A tyrosine on a helix of inorganic pyrophosphatase formed a landmark of this site, with the aromatic rings of a designed antibody Fv gathered around it. All structures and binding effects described here were computed, not measured.

Target sequence: MPNYLELPVGAKSPEVVNAVIEIPYQGRMKFEYDKQLEVFKLDRNLYSPVHYPGDYGFLPSTLGDDGDPLDVLVLVDEPSFPGCLQEVRPIGLMEMIDGGEGDEKILAVGCANPRFFDITDYKQIHPHKLKEIVHFFSTYKDLEGKTVEIRGWRDVDYAHEVIQKSIAAYKAKKAK

Starting Fv: VH: QITLKESGPTLVKPTQTLTLTCTFSGFKHGIKRIFASWIRQPPGKALEWLASISYYDLKYYNPSLKSRLTVTKDTSKNQVVLTMTNMDPVDTATYYCARDNSDYFDYWGQGTLVTVSS VL: DIQMTQSPSSLSTSVGDRVTITCRASQDISTFLAWYQQKPGKAPKLLIYDADDLQSGVASRFSGSGSGTDFTFTISSLQPEDVATYFCQQAYDNPLTFGQGTKLEIK

In silico complex, binder last:
């Protein structure tokens, strides 16, 4: 089985990247890729009666400041499945603080989804959808007694910069 | 307590370079996790956005002033620095620094009036 | 550049009255608009972001509405401390731009 963390980020990065989905759209089961067992493992059910507002996962071959791959939310009409590889276009980034750490989440759309062919920046997404995403991430841990601070959205240029820095960090770690 | 404070000269001669420093305090992660912006207000006129800097050092400039502006930051001192070259009397304004949260400015410094005259 | 035009430029009204200020963008800016209050000699204070979202710690008598090109700021019942100049600001595209302001006074 392939190591999902080491899949290529994509030859056209940062404009087109691969996303490995962990948690399907509308899911309440928080699946995470376990790098030791090389499987998608249930971490927990969400305590709150809320559902993920898109397909959620990570960009392979990236490294954030916390030592984990960069997170991504992919806007989809239908849920995928854990381990699904999607070719996506970043359109923005949500800034948040989770557990005292910075936690950037890339917002992206699928390259093959005609609903999004004309979308290049998060500012083109319906404002209520953006509010739903913020609301989900600001509240999904409330019944766990944890707080999350959402700082807001940043444009596609900033999302590309974050992706490029996370790719460089991964390459630097691999070369050691 | 969260504060922002602008510092620098209050009087500058035409053609000189203005350097303003904004010092941030009371923020949980210092300026390492902050977008910062510079905005000015000429006396009796509308606010004008000048520049922004992300915490990954991506820099945004007002196109009409881009050739004259440089924004940098020093995370060790919790400072953001604006440099504006070739000052002219029309640049007389109160200069503010602000925290930039999705291109909205939710925390502001008190401002510093910079007068450009011979 | 996106031009932001406010009306009226000044307004004088009584304590307890409803105040309405409008802002028009020269192009569609979706809901990416903020409202600020500025008292003499002070920095602006953010009141409303994303057209209708109230900033934390801001009194509920302030509200905003609108999308596209036409936006409205409302004070439901004017208080003496609301004497200030009010500005809109678009956050849709660079350069970020501000309205010229509306000076609010009490009769």
């Amino acid at each position: 089985m392939p190591n999902y963390l080491e899949l290529p980020v994509g030859a056209k990065s940062p404009e087109v990247v691969n996303a490995v989905i962990e948690i399907p759209y509308q899911g309440r089961m928080k699946f995470e890729y376990d790098k030791q067992l090389e499987v998608f493992k249930l971490d927990r059910n969400l305590y709150s009666p809320v559902h993920y507002p898109g397909d959620y996962g990570f960009l392979p071959s990236t490294l954030g400041d916390d030592g984990d791959p960069l997170d991504v939310l992919v806007l989809v009409d239908e849920p995928s499945f854990p381990g699904c590889l999607q070719e996506v276009r970043p359109i923005g980034l949500m800034e948040m603080i989770d557990g005292g750490e910075g936690d950037e989440k890339i917002l992206a759309v699928g390259c093959a989804n005609p609903r999004f062919f004309d979308i290049t920046d998060y500012k083109q997404i319906h404002p209520h959808k953006l509010k739903e995403i913020v609301h989900f991430f600001s509240t999904y841990k409330d019944l766990e007694g944890k707080t999350v601070e959402i700082r807001g959205w940043r444009d596609v240029d900033y999302a590309h910069e974050v992706i490029q820095k996370s790719i460089a960090a991964y390459k630097a770690k691999k070369a050691k | 307590q969260i504060t922002l404070k602008e510092s620098g000269p209050t009087l500058v001669k035409p053609t000189q370079t203005l350097t303003l420093t904004c010092t941030f305090s009371g923020f949980k992660h210092g300026i390492k996790r902050i977008f910062a912006s510079w905005i000015r207000q000429p006396p009796g006129k509308a606010l004008e956005w000048l520049a922004s800097i992300s915490y990954y050092d991506l820099k945004y400039y007002n196109p009409s002033l881009k050739s004259r502006l440089t924004v940098t930051k020093d995370t060790s001192k919790n400072q953001v620095v604006l440099t504006m070259t070739n000052m002219d009397p029309v640049d007389t304004a109160t200069y503010y620094c602000a925290r930039d949260n999705s291109d909205y400015f939710d925390y502001w410094g008190q401002g510093t009036l910079v007068t450009v005259s011979s | 550049d996106i031009q932001m035009t406010q009306s009226p430029s000044s307004l004088s009204t009584s304590v307890g009255d409803r105040v309405t200020i409008t802002c028009r963008a020269s192009q569609d800016i979706s809901t990416f608009l903020a409202w600020y209050q500025q008292k003499p000699g002070k920095a602006p204070k953010l009141l409303i972001y994303d057209a209708d979202d109230l900033q934390s710690g801001v009194a509920s008598r302030f509200s905003g509405s609108g999308s596209g090109t036409d936006f409205t700021f409302t004070i439901s019942s004017l208080q003496p401390e609301d004497v200030a100049t009010y500005f809109c600001q678009q956050a849709y595209d660079n350069p970020l731009t501000f309205g010229q302001g509306t000076k609010l006074e009490i009769k």

Numbering is sequential along each chain. Antibody residues are marked VH or VL, and unmarked residues belong to the target. The tyrosine, Tyr158, met the first and second VH loops. The third VH loop followed the strand from Arg151 to Arg154, while VL covered Tyr122, Lys123 and Lys131. Each variant was made from the best design so far, called the parent.

## VH F35L+Y60I

VH Phe35 rested against Arg154 and Tyr158, and VH Tyr60 hydrogen-bonded to Asp155. For F35L+Y60I, the model predicted greatly impaired binding. No reliable pose emerged. Removing both rings may have left the Tyr158 region poorly supported, but the effects of the two mutations could not be separated.

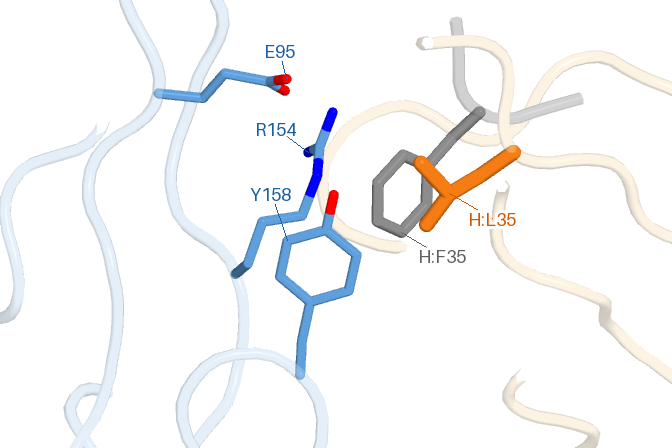
VH F35L near Glu95, Arg154 and Tyr158, with the old side chain gray, the new one orange and target residues blue. Here and below, any dashes link polar atoms that lie close in one sampled model; a bond that most other predictions lack is treated as absent in the text.

## VL Y92Q

VL Tyr92 lay against Lys123 and hydrogen-bonded to it through the backbone. Under Y92Q, the modelled interface became neither stronger nor weaker, and the parent was kept. Glutamine lost the packing but preserved the hydrogen bond, suggesting that the ring contributed little.

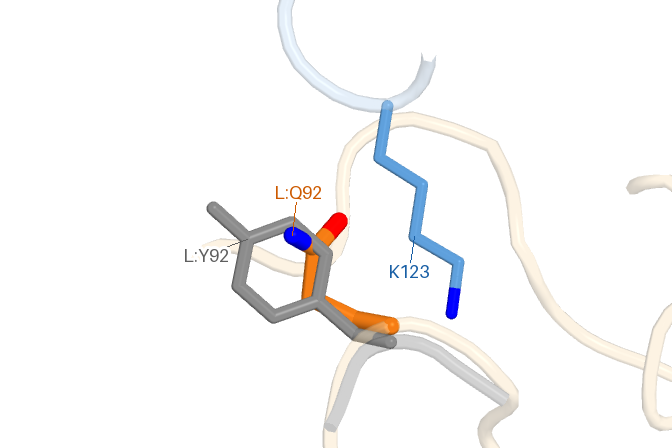
VL Y92Q beside the target's Lys123.

## VH Y60F

Y60F removed only the hydroxyl of VH Tyr60, the hydrogen-bond partner of Asp155. This form was predicted to perform far worse than the parent and could not be placed with confidence. The lost bond was a tempting explanation, but there were no dependable contacts to confirm it.

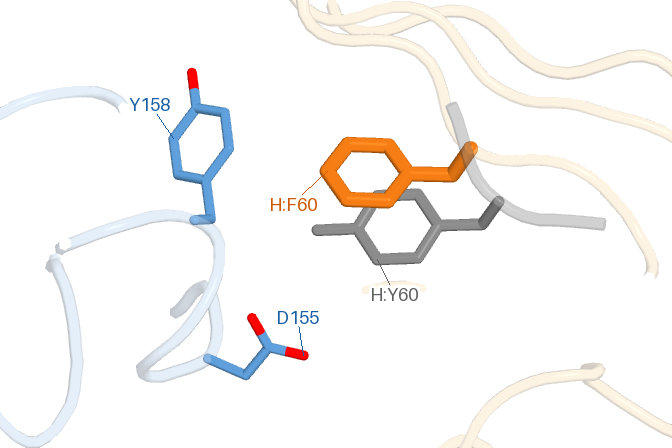
VH Y60F with Asp155 and Tyr158.

## VH R33N+N101D

VH Arg33 formed salt bridges with Asp65 and Glu104 and a backbone hydrogen bond to Arg151, whose own backbone bonded to VH Asn101. After R33N+N101D, predicted binding moved neither up nor down, and the parent stood. Both new residues only grazed the target. The original polar contacts may have barely repaid the cost of shedding water.

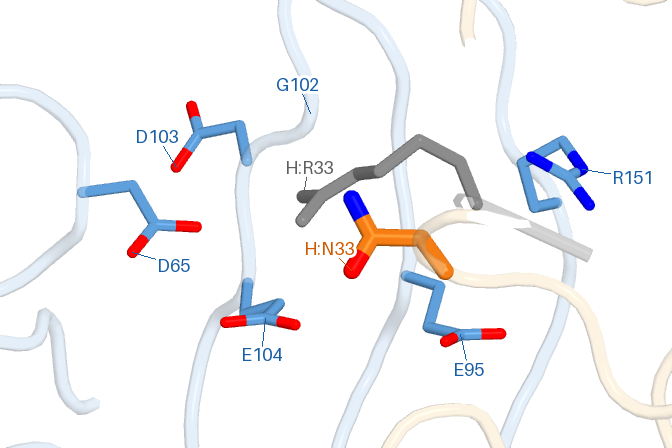
VH R33N with Asp65, Gly102, Glu104 and Arg151.

## VH Y60V + VL F32D

These mutations replaced VH Tyr60, bonded to Asp155, and VL Phe32, which leaned on Tyr122 and Lys123. In brief, the prediction was far worse. The variant had no trustworthy pose. A charge in place of a packed ring could be costly, although this pair alone could not assign the blame.

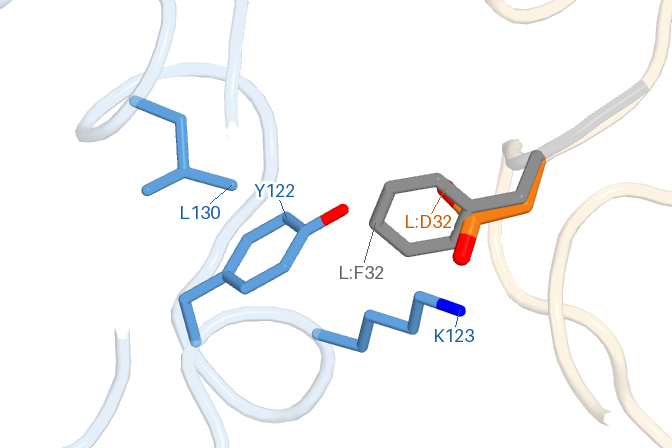
VL F32D laid onto the parent's pose, with Tyr122, Lys123 and Leu130.

## VH F35R

F35R put a flexible cation where the ring of VH Phe35 had met Arg154 and Tyr158. The variant was expected to be a much weaker binder than the parent, and its placement was uncertain. Repulsion from Arg154 and the loss of aromatic packing were plausible causes.

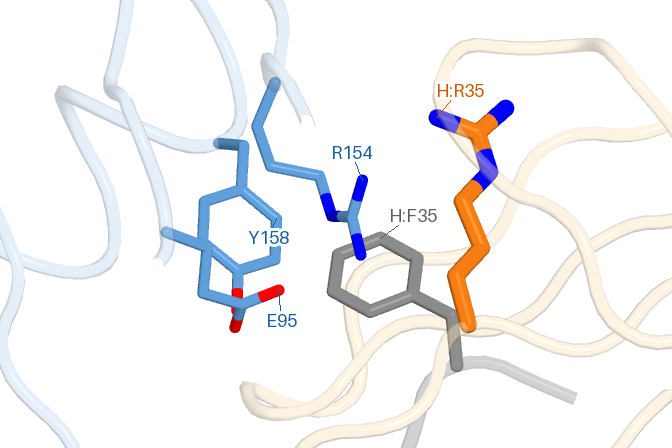
VH F35R with Glu95, Arg154 and Tyr158.

## VH H29E

VH His29 only brushed Gly100. For H29E, the model returned essentially unaltered binding, so histidine stayed. The glutamate did gain a salt bridge to Arg151, but ion pairs compete with water, and this one apparently brought no net benefit.

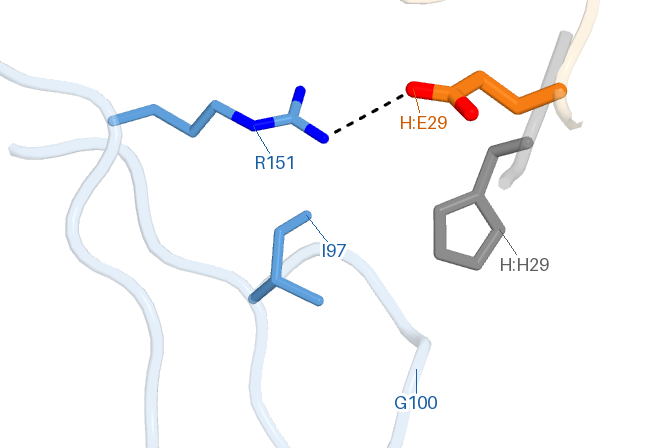
VH H29E with Ile97, Gly100 and Arg151.

## VH Y60V

Y60V, now alone, removed both the ring of VH Tyr60 and its bond to Asp155. The computed interface was about as strong as before, and the parent was retained. Valine made no lasting contact, and VH Tyr55 stopped packing against Tyr158. The Asp155 bond thus seemed dispensable, leaving the phenylalanine result unexplained and implicating VL F32D in the earlier pair.

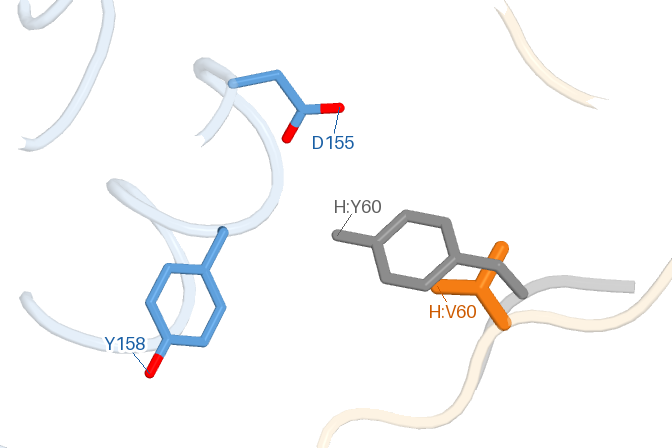
VH Y60V with Asp155 and Tyr158.

## VH Y56K + VL F32Y

VH Tyr56 lay along Tyr158, Glu161, Val162 and Lys165, while VL Phe32 covered Tyr122 and Lys123. The double mutant performed worse than the parent in the prediction. VL Tyr32 kept the packing. VH Lys56 retained only Val162 from the helix and paired with Asp65, which VH Arg33 released, while VH Leu58 reached Glu161. Reduced helix coverage may have been responsible, though neither mutation was tested alone.

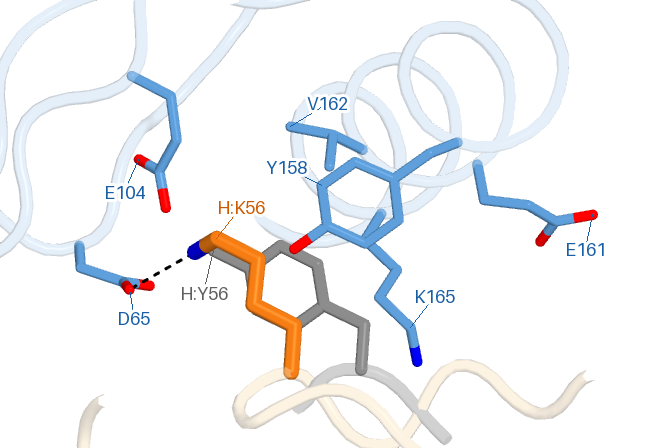
VH Y56K with Asp65, Tyr158, Glu161, Val162 and Lys165.

## VH Y55M

VH Tyr55 hydrogen-bonded to Glu104 and Tyr158 and also packed against the latter. Per the model, binding after Y55M stayed level, and the mutation was not kept. Methionine merely skimmed Glu95, Glu104 and Tyr158, and VL Asp53 lost its salt bridge to Lys131. The tyrosine's bonds appeared to add little.

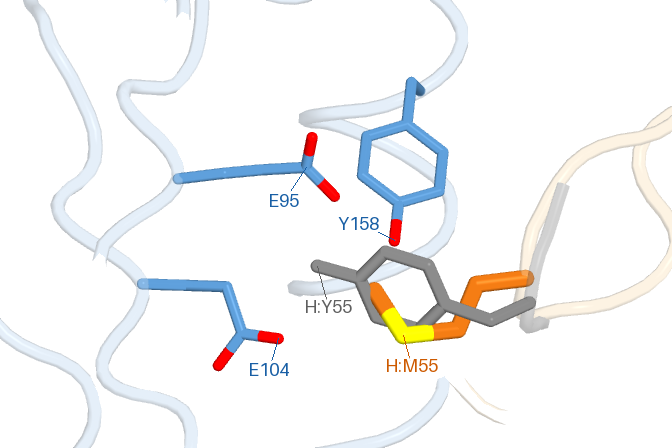
VH Y55M with Glu95, Glu104 and Tyr158.

## VL Y92W

Y92W enlarged VL Tyr92, which held Lys123 by packing and a backbone hydrogen bond. In a word, the predicted result was worse. No convincing pose was found. Since glutamine had been tolerated, the bulk of the indole was a likelier problem than the loss of tyrosine.

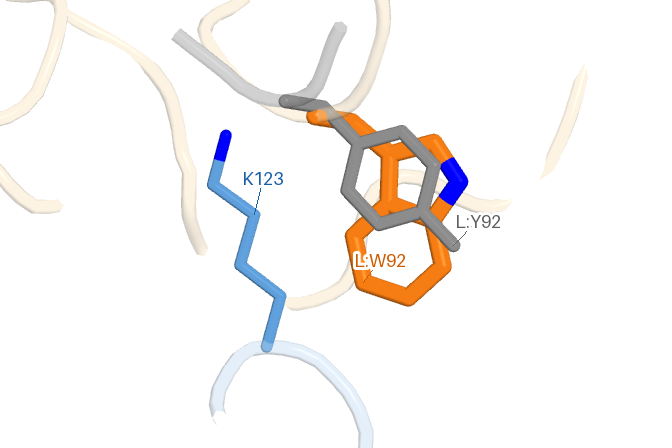
VL Y92W beside Lys123.

## VH Y55W

Y55W exchanged the phenol of VH Tyr55, bonded to Glu104 and Tyr158, for an indole. The model indicated improved binding, and this variant became the parent. VH Trp55 lay across Glu95, Ile97, Gly102 and Glu104, and its neighbours adjusted: VH His29 settled against Gly100, VH Arg33 against Ile97, and VH Tyr56 against Glu104 in place of Tyr158. The links from VH Arg33 to Glu104 and from VH Tyr60 to Asp155 disappeared. Broader packing on this strand and loop probably outweighed the lost polar bonds.

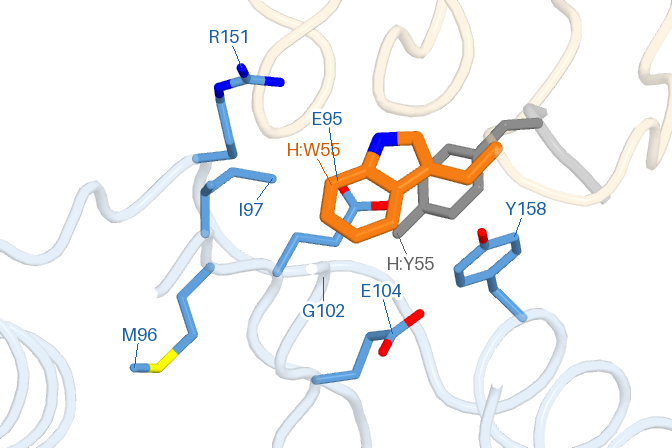
VH Y55W with Glu95, Ile97, Gly102, Glu104 and Tyr158.

## VH R33Y

In the new parent, VH Arg33 paired with Asp65, touched Ile97 and Gly102, and kept its backbone bond to Arg151. Under R33Y, the predicted interface became stronger, and the mutation was carried forward. VH Tyr33 packed against Ile97, Glu101 and Gly102, preserved the Arg151 bond and added one to the Gly102 backbone. Elsewhere, VH Leu58 lost touch with Lys165. Glycine leaves the main chain exposed, which probably suited a flat ring.

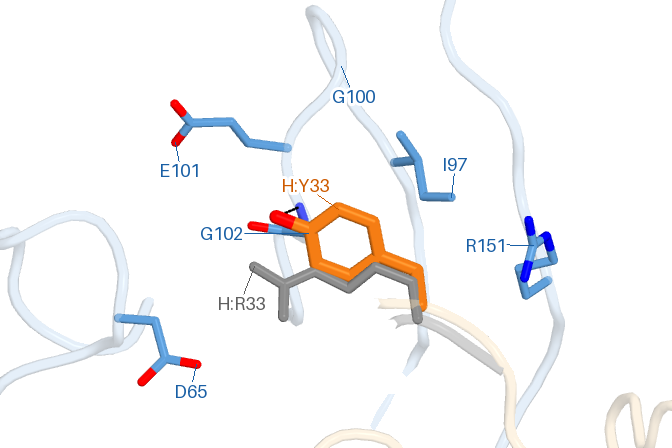
VH R33Y with Asp65, Ile97, Glu101, Gly102 and Arg151.

## VH Y33F

Y33F deleted the hydroxyl from VH Tyr33, which had bonded to the Gly102 backbone. This form was computed to perform on a par with the parent, and tyrosine remained. Phenylalanine kept the packing and also reached Gly100, although VH His29 lost a hydrogen bond to that glycine. The ring therefore seemed to matter more than the hydroxyl.

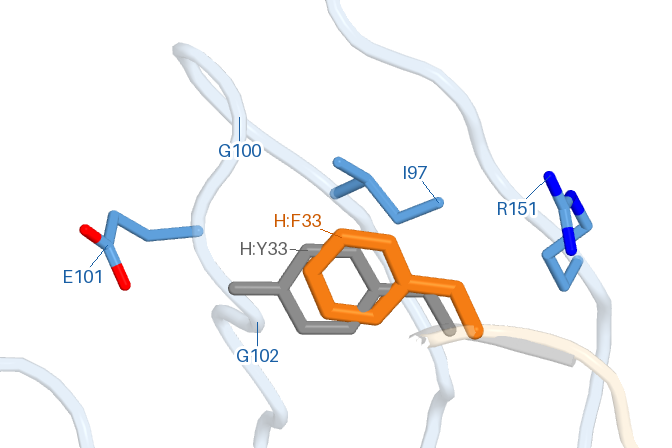
VH Y33F with Ile97, Gly100, Glu101 and Gly102.

## VL D53L

VL Asp53 formed a salt bridge with Lys131. After D53L, modelled binding neither rose nor fell, and the parent was unchanged. Leucine rested against the same lysine. Lysine offers a hydrocarbon stem as well as a charge, so one kind of contact may have substituted for the other.

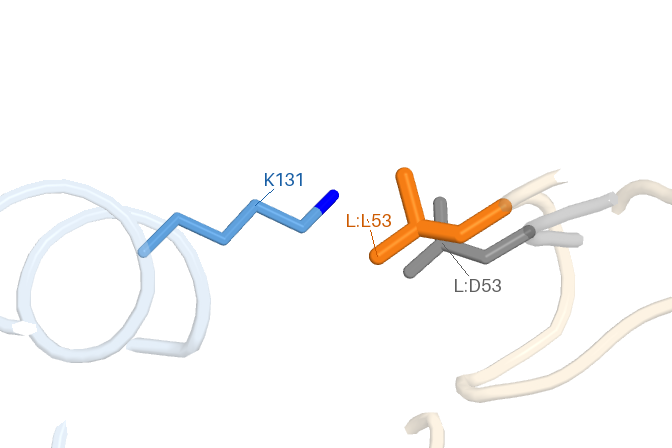
VL D53L beside Lys131.

## VH L58F+N101I

VH Leu58 contacted Tyr158 and Glu161, and VH Asn101 now lay against Arg151. Put simply, the prediction for L58F+N101I was better, and both mutations entered the parent. VH Phe58 extended the helix contact to Val162 and Lys165, VH Ile101 stayed against Arg151, and VH Tyr60 gained a hydrogen bond to Glu161. Wider helix coverage or a more hydrophobic partner for the stem of Arg151 could have helped, but neither mutation was isolated.

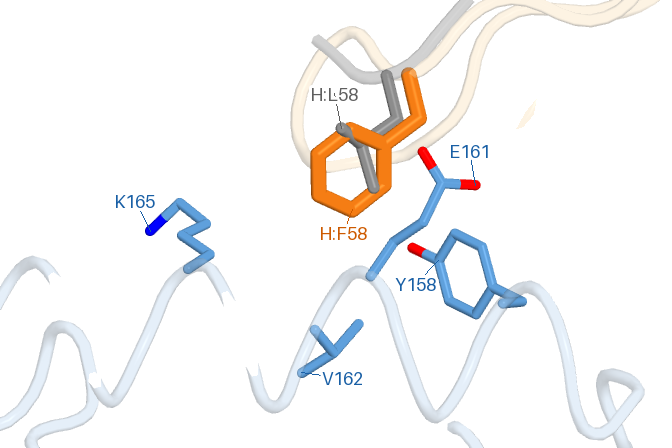
VH L58F with Tyr158, Glu161, Val162 and Lys165.

## VL F32D

F32D placed a short carboxylate where VL Phe32 had covered Tyr122 and Lys123. The variant was predicted to be by far the weaker binder and was set aside. Aspartate scarcely reached Lys123, despite their opposite charges. This patch apparently needed a broad packing surface, consistent with the earlier pair containing this mutation.

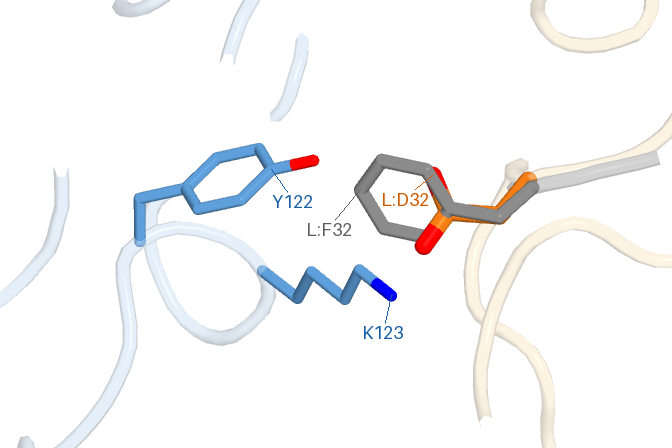
VL F32D with Tyr122 and Lys123.

## What the predictions favored

The best design carried VH R33Y+Y55W+L58F+N101I. It had a confidently modelled interface and was predicted to bind far better than the starting Fv.

Final Fv: VH: QITLKESGPTLVKPTQTLTLTCTFSGFKHGIKYIFASWIRQPPGKALEWLASISWYDFKYYNPSLKSRLTVTKDTSKNQVVLTMTNMDPVDTATYYCARDISDYFDYWGQGTLVTVSS VL: DIQMTQSPSSLSTSVGDRVTITCRASQDISTFLAWYQQKPGKAPKLLIYDADDLQSGVASRFSGSGSGTDFTFTISSLQPEDVATYFCQQAYDNPLTFGQGTKLEIK

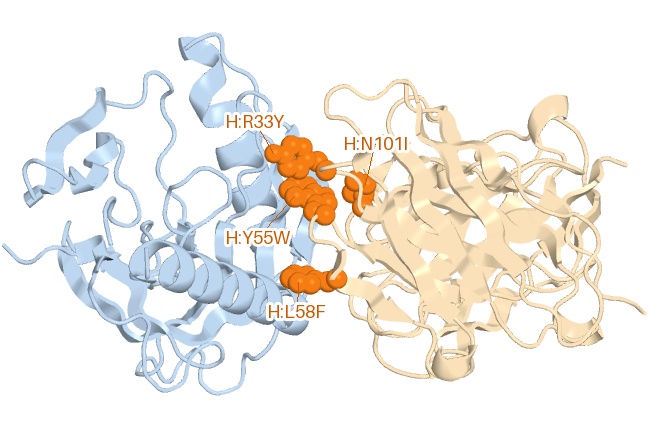
The final complex, with the target pale blue, the binder pale orange and side chains that differ from the start as orange spheres.

Above all, the predictions favored aromatic packing. Tyrosine or phenylalanine at VH 33 suited Ile97 and the glycine-rich loop. Tryptophan was preferred at VH 55, where it finally lay against Glu95 and Arg151. The Tyr158 helix was best covered by VH Phe35, VH Tyr56 and VH Phe58, the last favored jointly with VH Ile101. Across the interface, Tyr122 and Lys123 called for a ring at VL 32. VH Asp100 and VH Asp103 paired with Arg154 in the final model, but were never varied.

The predictions argued against arginine at VH 35, aspartate at VL 32, tryptophan at VL 92 and, for unclear reasons, phenylalanine at VH 60. Lysine at VH 56 was suspect, though tested only in a pair. Adding a salt bridge at VH 29 or removing one at VL 53 changed little. Although this site was rich in charged residues, predicted binding depended more on well-fitted rings than on the ion pairs tested.